# Side-chain replacements in a minibinder for an ArsR family regulator

The target is an ArsR family transcriptional regulator from Pseudomonadota, possibly a single domain of it.

Target sequence: MDETAAAEAFAALAQETRLRVFRLLLRHGPAGLPAGDIARRAGTPANTMSTHLAVLSRAGLVQARRESRQVFYAVELTGIRALVAFLVEDCCGGRPGACAPLLDAALPLACCGPVTGDRA

Starting binder sequence: GNAEEEFDELLEKYEDLEIEDFMELFDEAIKIFDKYQVSDEIMDELIEKMFEFVVEKLLKKMSKEEIIEEFEKMVIYMGPGDLELVKELLAQ

The two are predicted to dock like this:
């Protein structure tokens, strides 16, 4: 992730409604929620919510999937991991692994799935 | 400048809008919203203005049914709420 992409991701999160929705979706989990349900839970009109979700999706922070006649949204964990990695990649003078314990403490494996890419 | 002025300049770039141009227009609109940190109220106002413009331009080239069909293909990118707005504008 480069500086331009990171700036766009932070801009996407730097809005009260989008931040609230992002955290709602994080808490809900990978199955995601339909756009109408997200709007209802956030107390935001449906068309306003659709635009906010589009902003988050284009920034790579949520993913949309069509299932029958509904669109479901869930957090894109690769996107948030890339953003956090960008922030800390030069930690301690760019020493490899210097921030790994900090990241492990902040993102437990049970929350984000296999950190080591356990498909392997 | 301000979000509204830059948004109006954006729409002027798409006076000869084709349906294939919509996703680029939408992406550029989102960049303006992020640049100026627009409120939900302003974002809703500008998005409605954008779809009024888009529908007006597309109706010169496509039927209402064709427009709905194309936007249904894009619902993942634009969201179901905005698709309903397009349908409402076409029903006028």
């Amino acid at each position: 992730m480069d500086e331009t992409a990171a700036a766009e991701a932070f801009a996407a999160l730097a809005q009260e409604t989008r931040l609230r929705v992002f955290r709602l979706l994080l808490r809900h989990g990978p199955a995601g929620l339909p756009a109408g349900d997200i709007a209802r839970r956030a107390g935001t009109p449906a068309n306003t919510m659709s635009t906010h979700l589009a902003v988050l999706s284009r920034a790579g922070l949520v993913q949309a999937r069509r299932e029958s006649r509904q669109v479901f949204y869930a957090v894109e964990l690769t996107g948030i991991r890339a953003l956090v990695a960008f922030l800390v990649e030069d930690c301690c003078g760019g020493r490899p692994g210097a921030c790994a314990p900090l990241l492990d403490a902040a993102l437990p494996l049970a929350c984000c799935g296999p950190v080591t890419g356990d498909r392997a | 400048g301000n979000a509204e002025e830059e948004f109006d300049e954006l729409l002027e770039k798409y006076e000869d809008l084709e349906i294939e141009d919509f996703m680029e227009l939408f992406d550029e609109a989102i960049k303006i919203f992020d640049k100026y940190q627009v409120s939900d109220e302003i974002m809703d106002e500008l998005i409605e203005k954008m779809f009024e413009f888009v529908v007006e331009k597309l109706l010169k080239k496509m039927s209402k049914e064709e427009i709905i069909e194309e936007f249904e293909k894009m619902v993942i990118y634009m969201g179901p709420g905005d698709l309903e707005l397009v349908k409402e504008l076409l029903a006028q």

All structures and effects here are computed predictions, unconfirmed by experiment.

## M to L at position 43, D to R at position 44

Problem: The reference, meaning the best design so far, is initially the starting binder. In its third helix, M43 rests on target T48, T51 and H52, and D44 hydrogen-bonds to T48. Do leucine and arginine here change predicted binding at all?

Solution: Not really, so the reference stays. L43 retains target T51 and H52, while R44 trades the hydrogen bond for contact with target P45. Leucine probably supplies similar nonpolar bulk, and that bond seems dispensable.

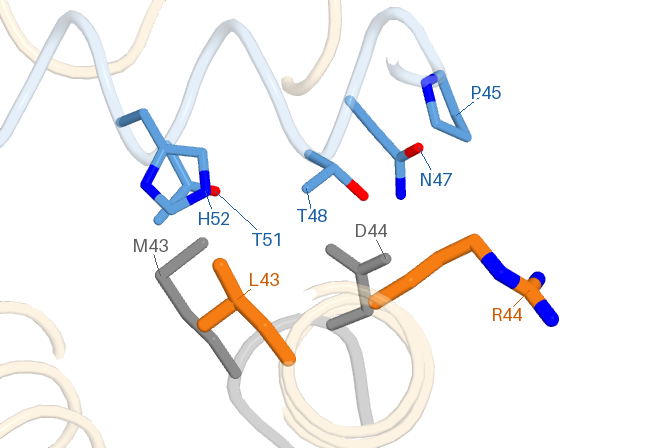
M to L at position 43 and D to R at position 44 near target P45, T48, T51 and H52, with old side chains gray, new ones orange and target residues blue. Here and below, any dashes link polar atoms that lie close in one sampled model; the description keeps to bonds found in a majority of the models.

## D to F at position 34, V to A at position 75

Problem: Binder D34, in the second helix, forms a salt bridge with target R18. Binder V75, in the fourth, lies against target R66 and V71. Is this variant likely to gain or lose affinity?

Solution: It is predicted to lose affinity and is dropped. No reliable binding arrangement emerges, and this variant alone cannot separate the two replacements.

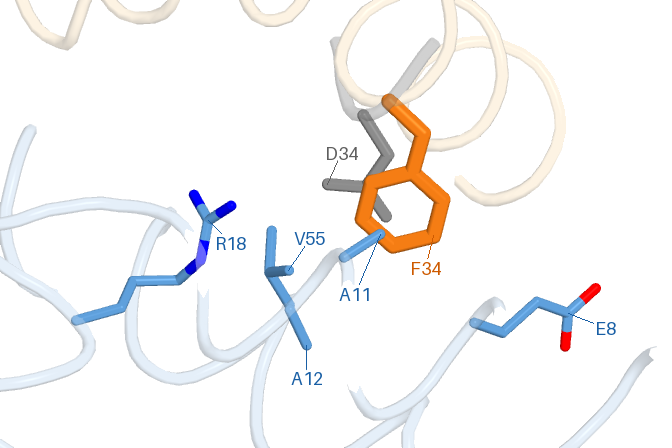
D to F at position 34, overlaid on the reference pose, near target A12, R18 and V55.

## M to I at position 23, Q to H at position 37

Problem: Binder M23, in the second helix, has no consistent target contact, and loop residue Q37 only grazes target A11 and A14. What are isoleucine and histidine likely to do to binding?

Solution: Likely nothing, and neither is kept. Neither engages the target steadily, suggesting that both positions are peripheral.

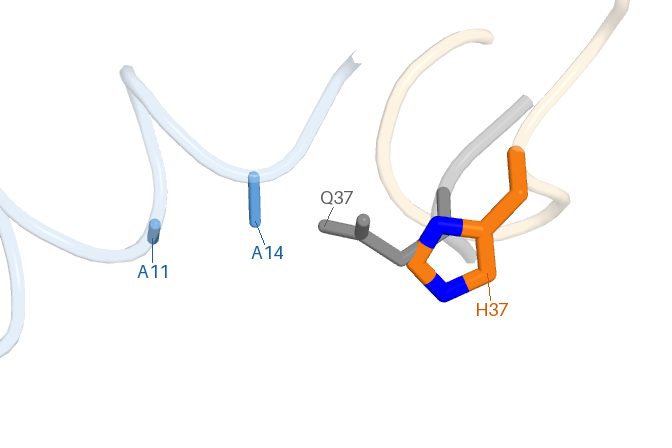
Q to H at position 37 beside target A11 and A14.

## K to E at position 31

Problem: Binder K31, in the second helix, makes no lasting target contact. Briefly: this charge reversal and binding?

Solution: No clear predicted effect, so the reference stands. E31 forms a salt bridge with target R58, which may add little because binder D27 already pairs with that arginine.

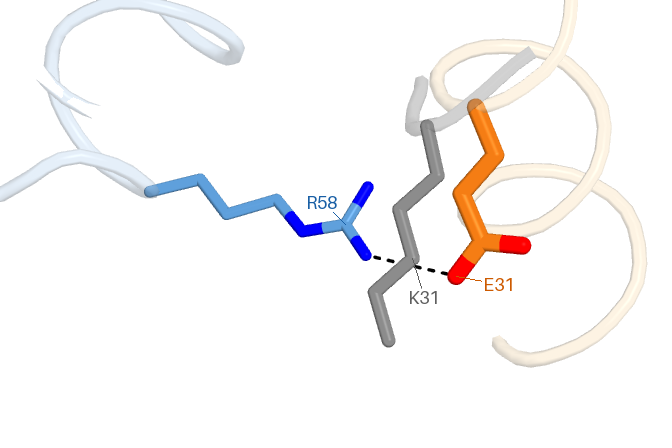
K to E at position 31 beside target R58.

## D to E at position 27, M to R at position 43

Problem: Binder D27 lies against target R58 in a salt bridge, and binder M43 covers target T48, T51 and H52. Do glutamate and arginine here do anything to binding?

Solution: Yes, they are predicted to weaken it, and both are discarded. The variant cannot be placed with confidence. Burying a charge where methionine sat is a plausible but unproven cause.

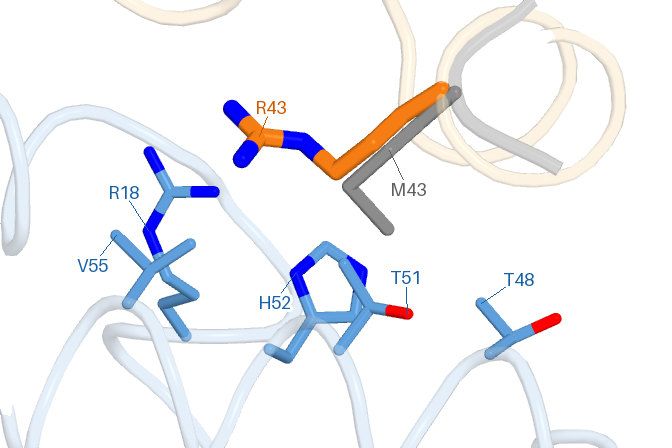
M to R at position 43, overlaid on the reference pose, near target T48, T51 and H52.

## F to W at position 26, M to Q at position 43

Problem: Binder F26, in the second helix, touches target A54, while binder M43 meets target T48, T51 and H52. Assess whether this variant is likely to gain or lose affinity.

Solution: Likely to lose it, so the reference stays. The modelled complex is unreliable. Both variants with a polar residue at position 43 fare worse, hinting at a nonpolar preference, though each carries a second replacement.

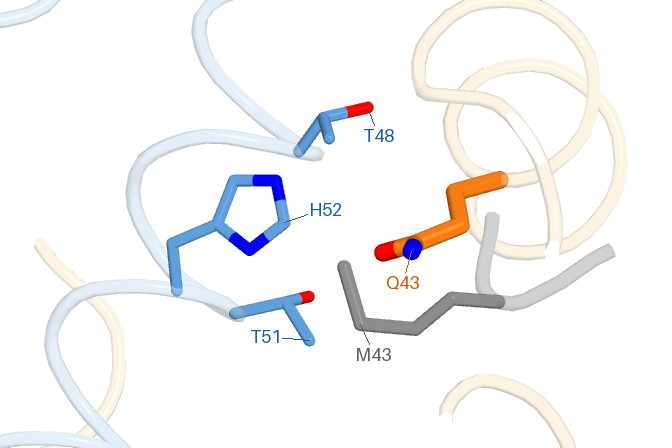
M to Q at position 43 near target T48, T51 and H52.

## V to A at position 75

Problem: Binder V75 contacts R66 and V71 on the target's strands. What is alanine alone likely to do to binding?

Solution: Likely nothing, and valine stays. A75 loses steady contact and some other interactions shift, with binder D40 reaching target T44. This tolerance points to phenylalanine at position 34, or the combination, as the trouble in the earlier pair.

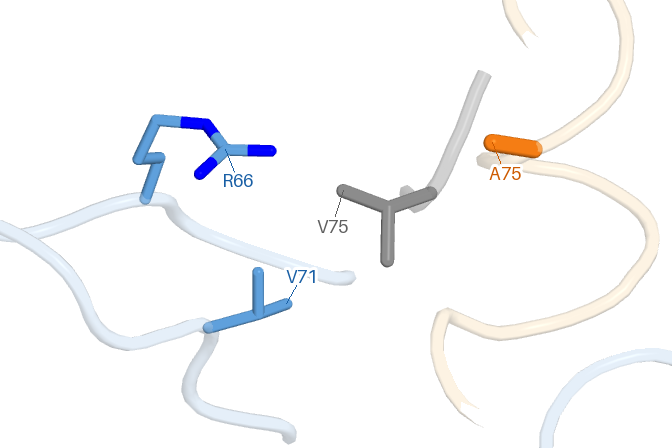
V to A at position 75 beside target R66 and V71.

## D to G at position 40, Y to I at position 77

Problem: Binder D40, in the third helix, hydrogen-bonds to target Q15, T17 and H52 and nestles against T48 and H52. Binder Y77, in the fourth, brushes target A54 and R58. Briefly: these replacements and binding?

Solution: They are predicted to impair it severely and are dropped. No dependable pose results. Glycine cannot reproduce aspartate's side-chain hydrogen bonds and tends to destabilize helices, although isoleucine may contribute too.

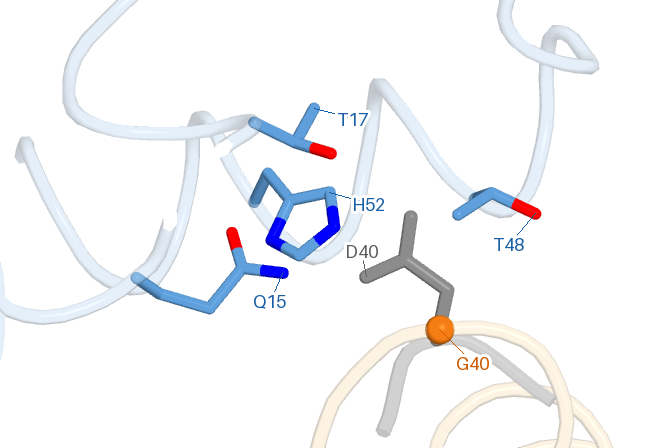
D to G at position 40, overlaid on the reference pose, near target Q15, T17 and H52.

## F to L at position 26, D to A at position 40

Problem: Binder F26 rests on target A54, and binder D40 bonds to target Q15, T17 and H52. Do leucine and alanine here affect binding at all?

Solution: Yes, they greatly weaken predicted binding, and neither is kept. The placement is again uncertain. Alanine suits helices, so the missing carboxylate is the likelier shared cause, though position 40 is never changed alone.

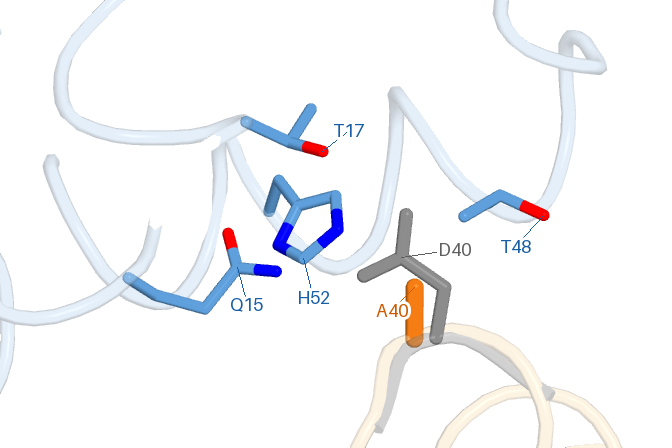
D to A at position 40, overlaid on the reference pose, near target Q15, T17 and H52.

## D to E at position 27

Problem: Binder D27 leans on target R58 and pairs with its charge. With glutamate alone, is affinity likely to rise or fall?

Solution: Likely neither, and the reference is unchanged. E27 preserves the salt bridge, although binder I76 slips away from target R65 and R66. This further implicates arginine at position 43 in the earlier pair.

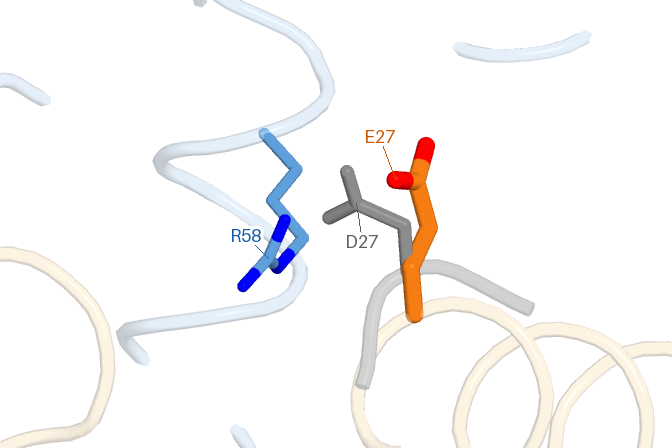
D to E at position 27 beside target R58.

## D to E at position 44, I to Y at position 47

Problem: In the binder's third helix, D44 hydrogen-bonds to target T48 and I47 sits against target T51. What are glutamate and tyrosine likely to do to binding?

Solution: Likely diminish it sharply, so both are discarded. No trustworthy arrangement is found. Since position 44 tolerates arginine in the first variant, crowding by tyrosine is the stronger suspect.

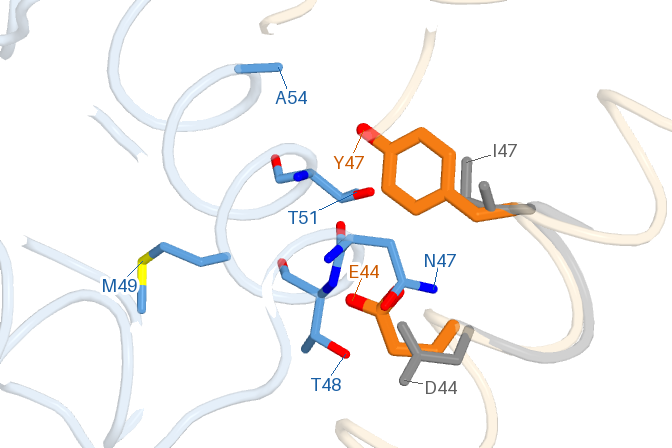
D to E at position 44 and I to Y at position 47, overlaid on the reference pose, near target T48 and T51.

## I to W at position 30

Problem: Binder I30, in the second helix, makes nonpolar contact with target V55. Briefly: tryptophan and binding?

Solution: It impairs predicted binding, and isoleucine stays. The variant has no convincing pose, perhaps because the broad indole ring cannot fit where a compact side chain meets the target's helix.

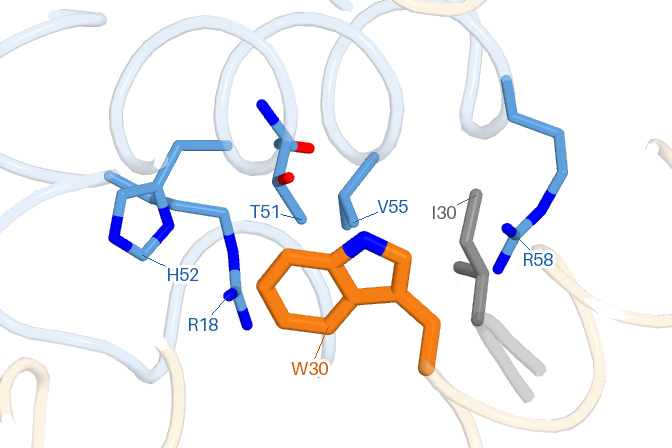
I to W at position 30 near target H52, V55 and R58.

## D to R at position 82

Problem: Binder D82, in the fifth helix, only skims target N47, S50 and T51. Does arginine do anything to binding?

Solution: Yes, it is predicted to strengthen it, and this variant becomes the reference. R82 lies against target N47 and hydrogen-bonds to its backbone and to T51. Contacts also shift elsewhere, including a new backbone bond from binder I76 to target Y73. Arginine can donate hydrogen bonds, which aspartate normally cannot, and that may suit this polar patch.

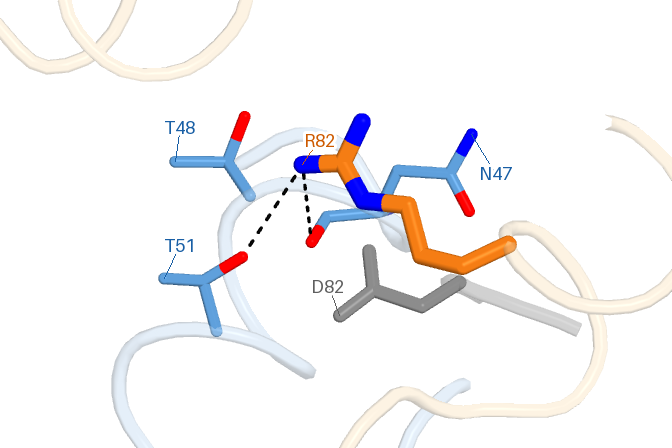
D to R at position 82 near target N47 and T51.

## R to N at position 82

Problem: Binder R82 now engages target N47 and T51. Assess whether the asparagine variant is likely to gain or lose affinity.

Solution: Likely to gain it, making this the new reference. N82 keeps the N47 contact and the T51 hydrogen bond. Binder D44 bonds to target N47 and T48, while the bond to target Y73 disappears. Positive charge thus seems unnecessary, and a compact, neutral donor may fit more easily.

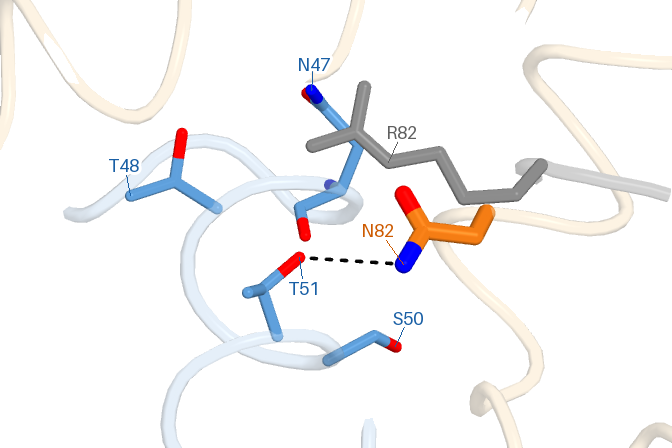
R to N at position 82 near target N47, S50 and T51.

## G to P at position 79

Problem: Binder G79, in the loop before the fifth helix, lightly touches target S50 and Y73. What is proline likely to do to binding?

Solution: Likely diminish it greatly, so glycine stays. P79 presses on target S50 and A54, but binder D40 loses its bond to target Q15, M43 leaves target T51, and D44 releases target N47. The rigid ring may distort the loop or displace the binder.

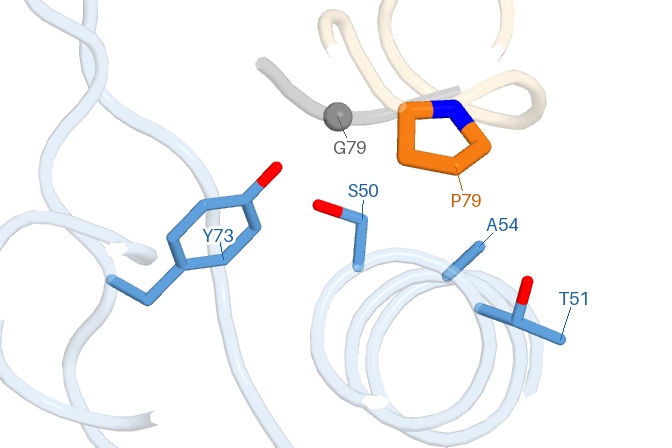
G to P at position 79 near target S50, A54 and Y73.

## F to W at position 26, K to E at position 31

Problem: Binder F26 touches target A54, while binder K31 has no steady partner. Briefly: these replacements and binding?

Solution: They improve predicted binding, and both enter the reference. W26 stays on target A54, and E31 lies against target R58 in a salt bridge, despite the like charge of target E8 nearby. Binder I30 also reaches R58, and binder D34 exchanges its salt bridge with target R18 for a backbone bond to target A12. The helix may sit more snugly. E31 alone was neutral in an earlier background, and W26 is never isolated, so the credit is shared.

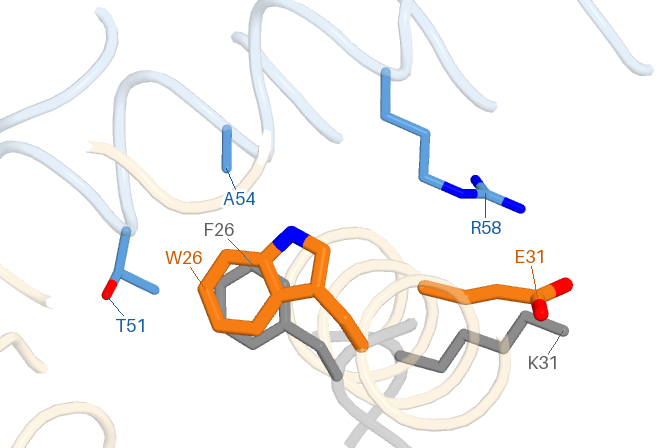
F to W at position 26 and K to E at position 31 near target A54 and R58.

## D to E at position 34

Problem: Binder D34 now contacts target A11, A12 and V55 and hydrogen-bonds to the A12 backbone. Does glutamate alter predicted binding at all?

Solution: Not really, and aspartate stays. E34 keeps target V55 but leaves the alanines for a salt bridge with target R58, apparently an even trade.

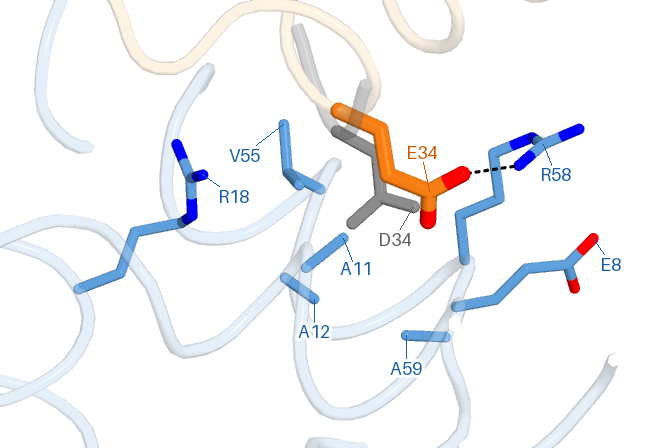
D to E at position 34 near target A12, V55 and R58.

## I to V at position 47

Problem: Binder I47 rests against target T51. Is the valine variant likely to gain or lose affinity?

Solution: Likely neither, so the reference stands. The shorter V47 hardly reaches target T51, suggesting that close contact here contributes little.

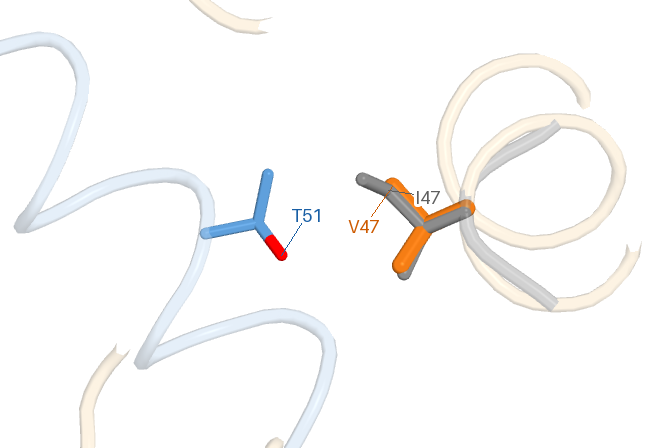
I to V at position 47 beside target T51.

## The resulting design and the target's preferences

The best design carries F to W at position 26, K to E at position 31 and D to N at position 82. Its modelled interface is confident, and it is predicted to bind far better than the starting binder.

Final binder sequence: GNAEEEFDELLEKYEDLEIEDFMELWDEAIEIFDKYQVSDEIMDELIEKMFEFVVEKLLKKMSKEEIIEEFEKMVIYMGPGNLELVKELLAQ

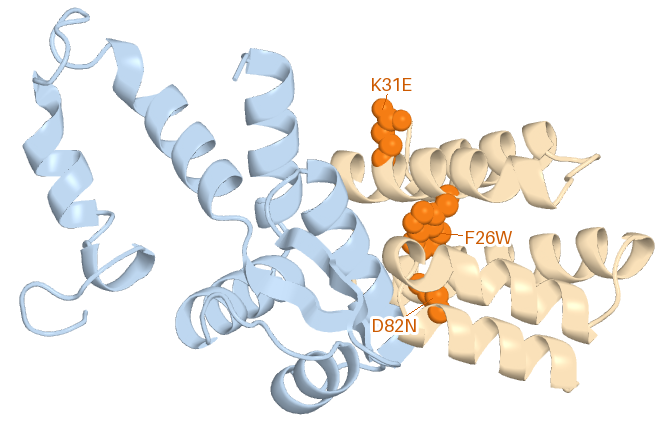
The final complex, with the target pale blue, the binder pale orange and side chains that differ from the start as orange spheres.

The predictions favor a binder that covers the target's helix from N47 to R58. Binder D40 appears to be a polar anchor, bonding to target Q15, T17 and H52. Beside it, position 43 seems to need a nonpolar side chain such as methionine or leucine. Position 82 favors a hydrogen-bond donor toward target T51, with asparagine ahead of arginine and aspartate last.

Around target A54, V55 and R58, the favored combination is tryptophan at binder position 26, isoleucine at 30 and acidic residues at 27, 31 and 34. Binder V75, I76 and P80 cover the target's strands, although V75 can shrink, as can I47 on the helical side.

The predictions argue against tryptophan at position 30 and proline at 79. Paired replacements also warn, less directly, against losing the carboxylate at 40, polar residues at 43, and aromatic rings at 34 or 47.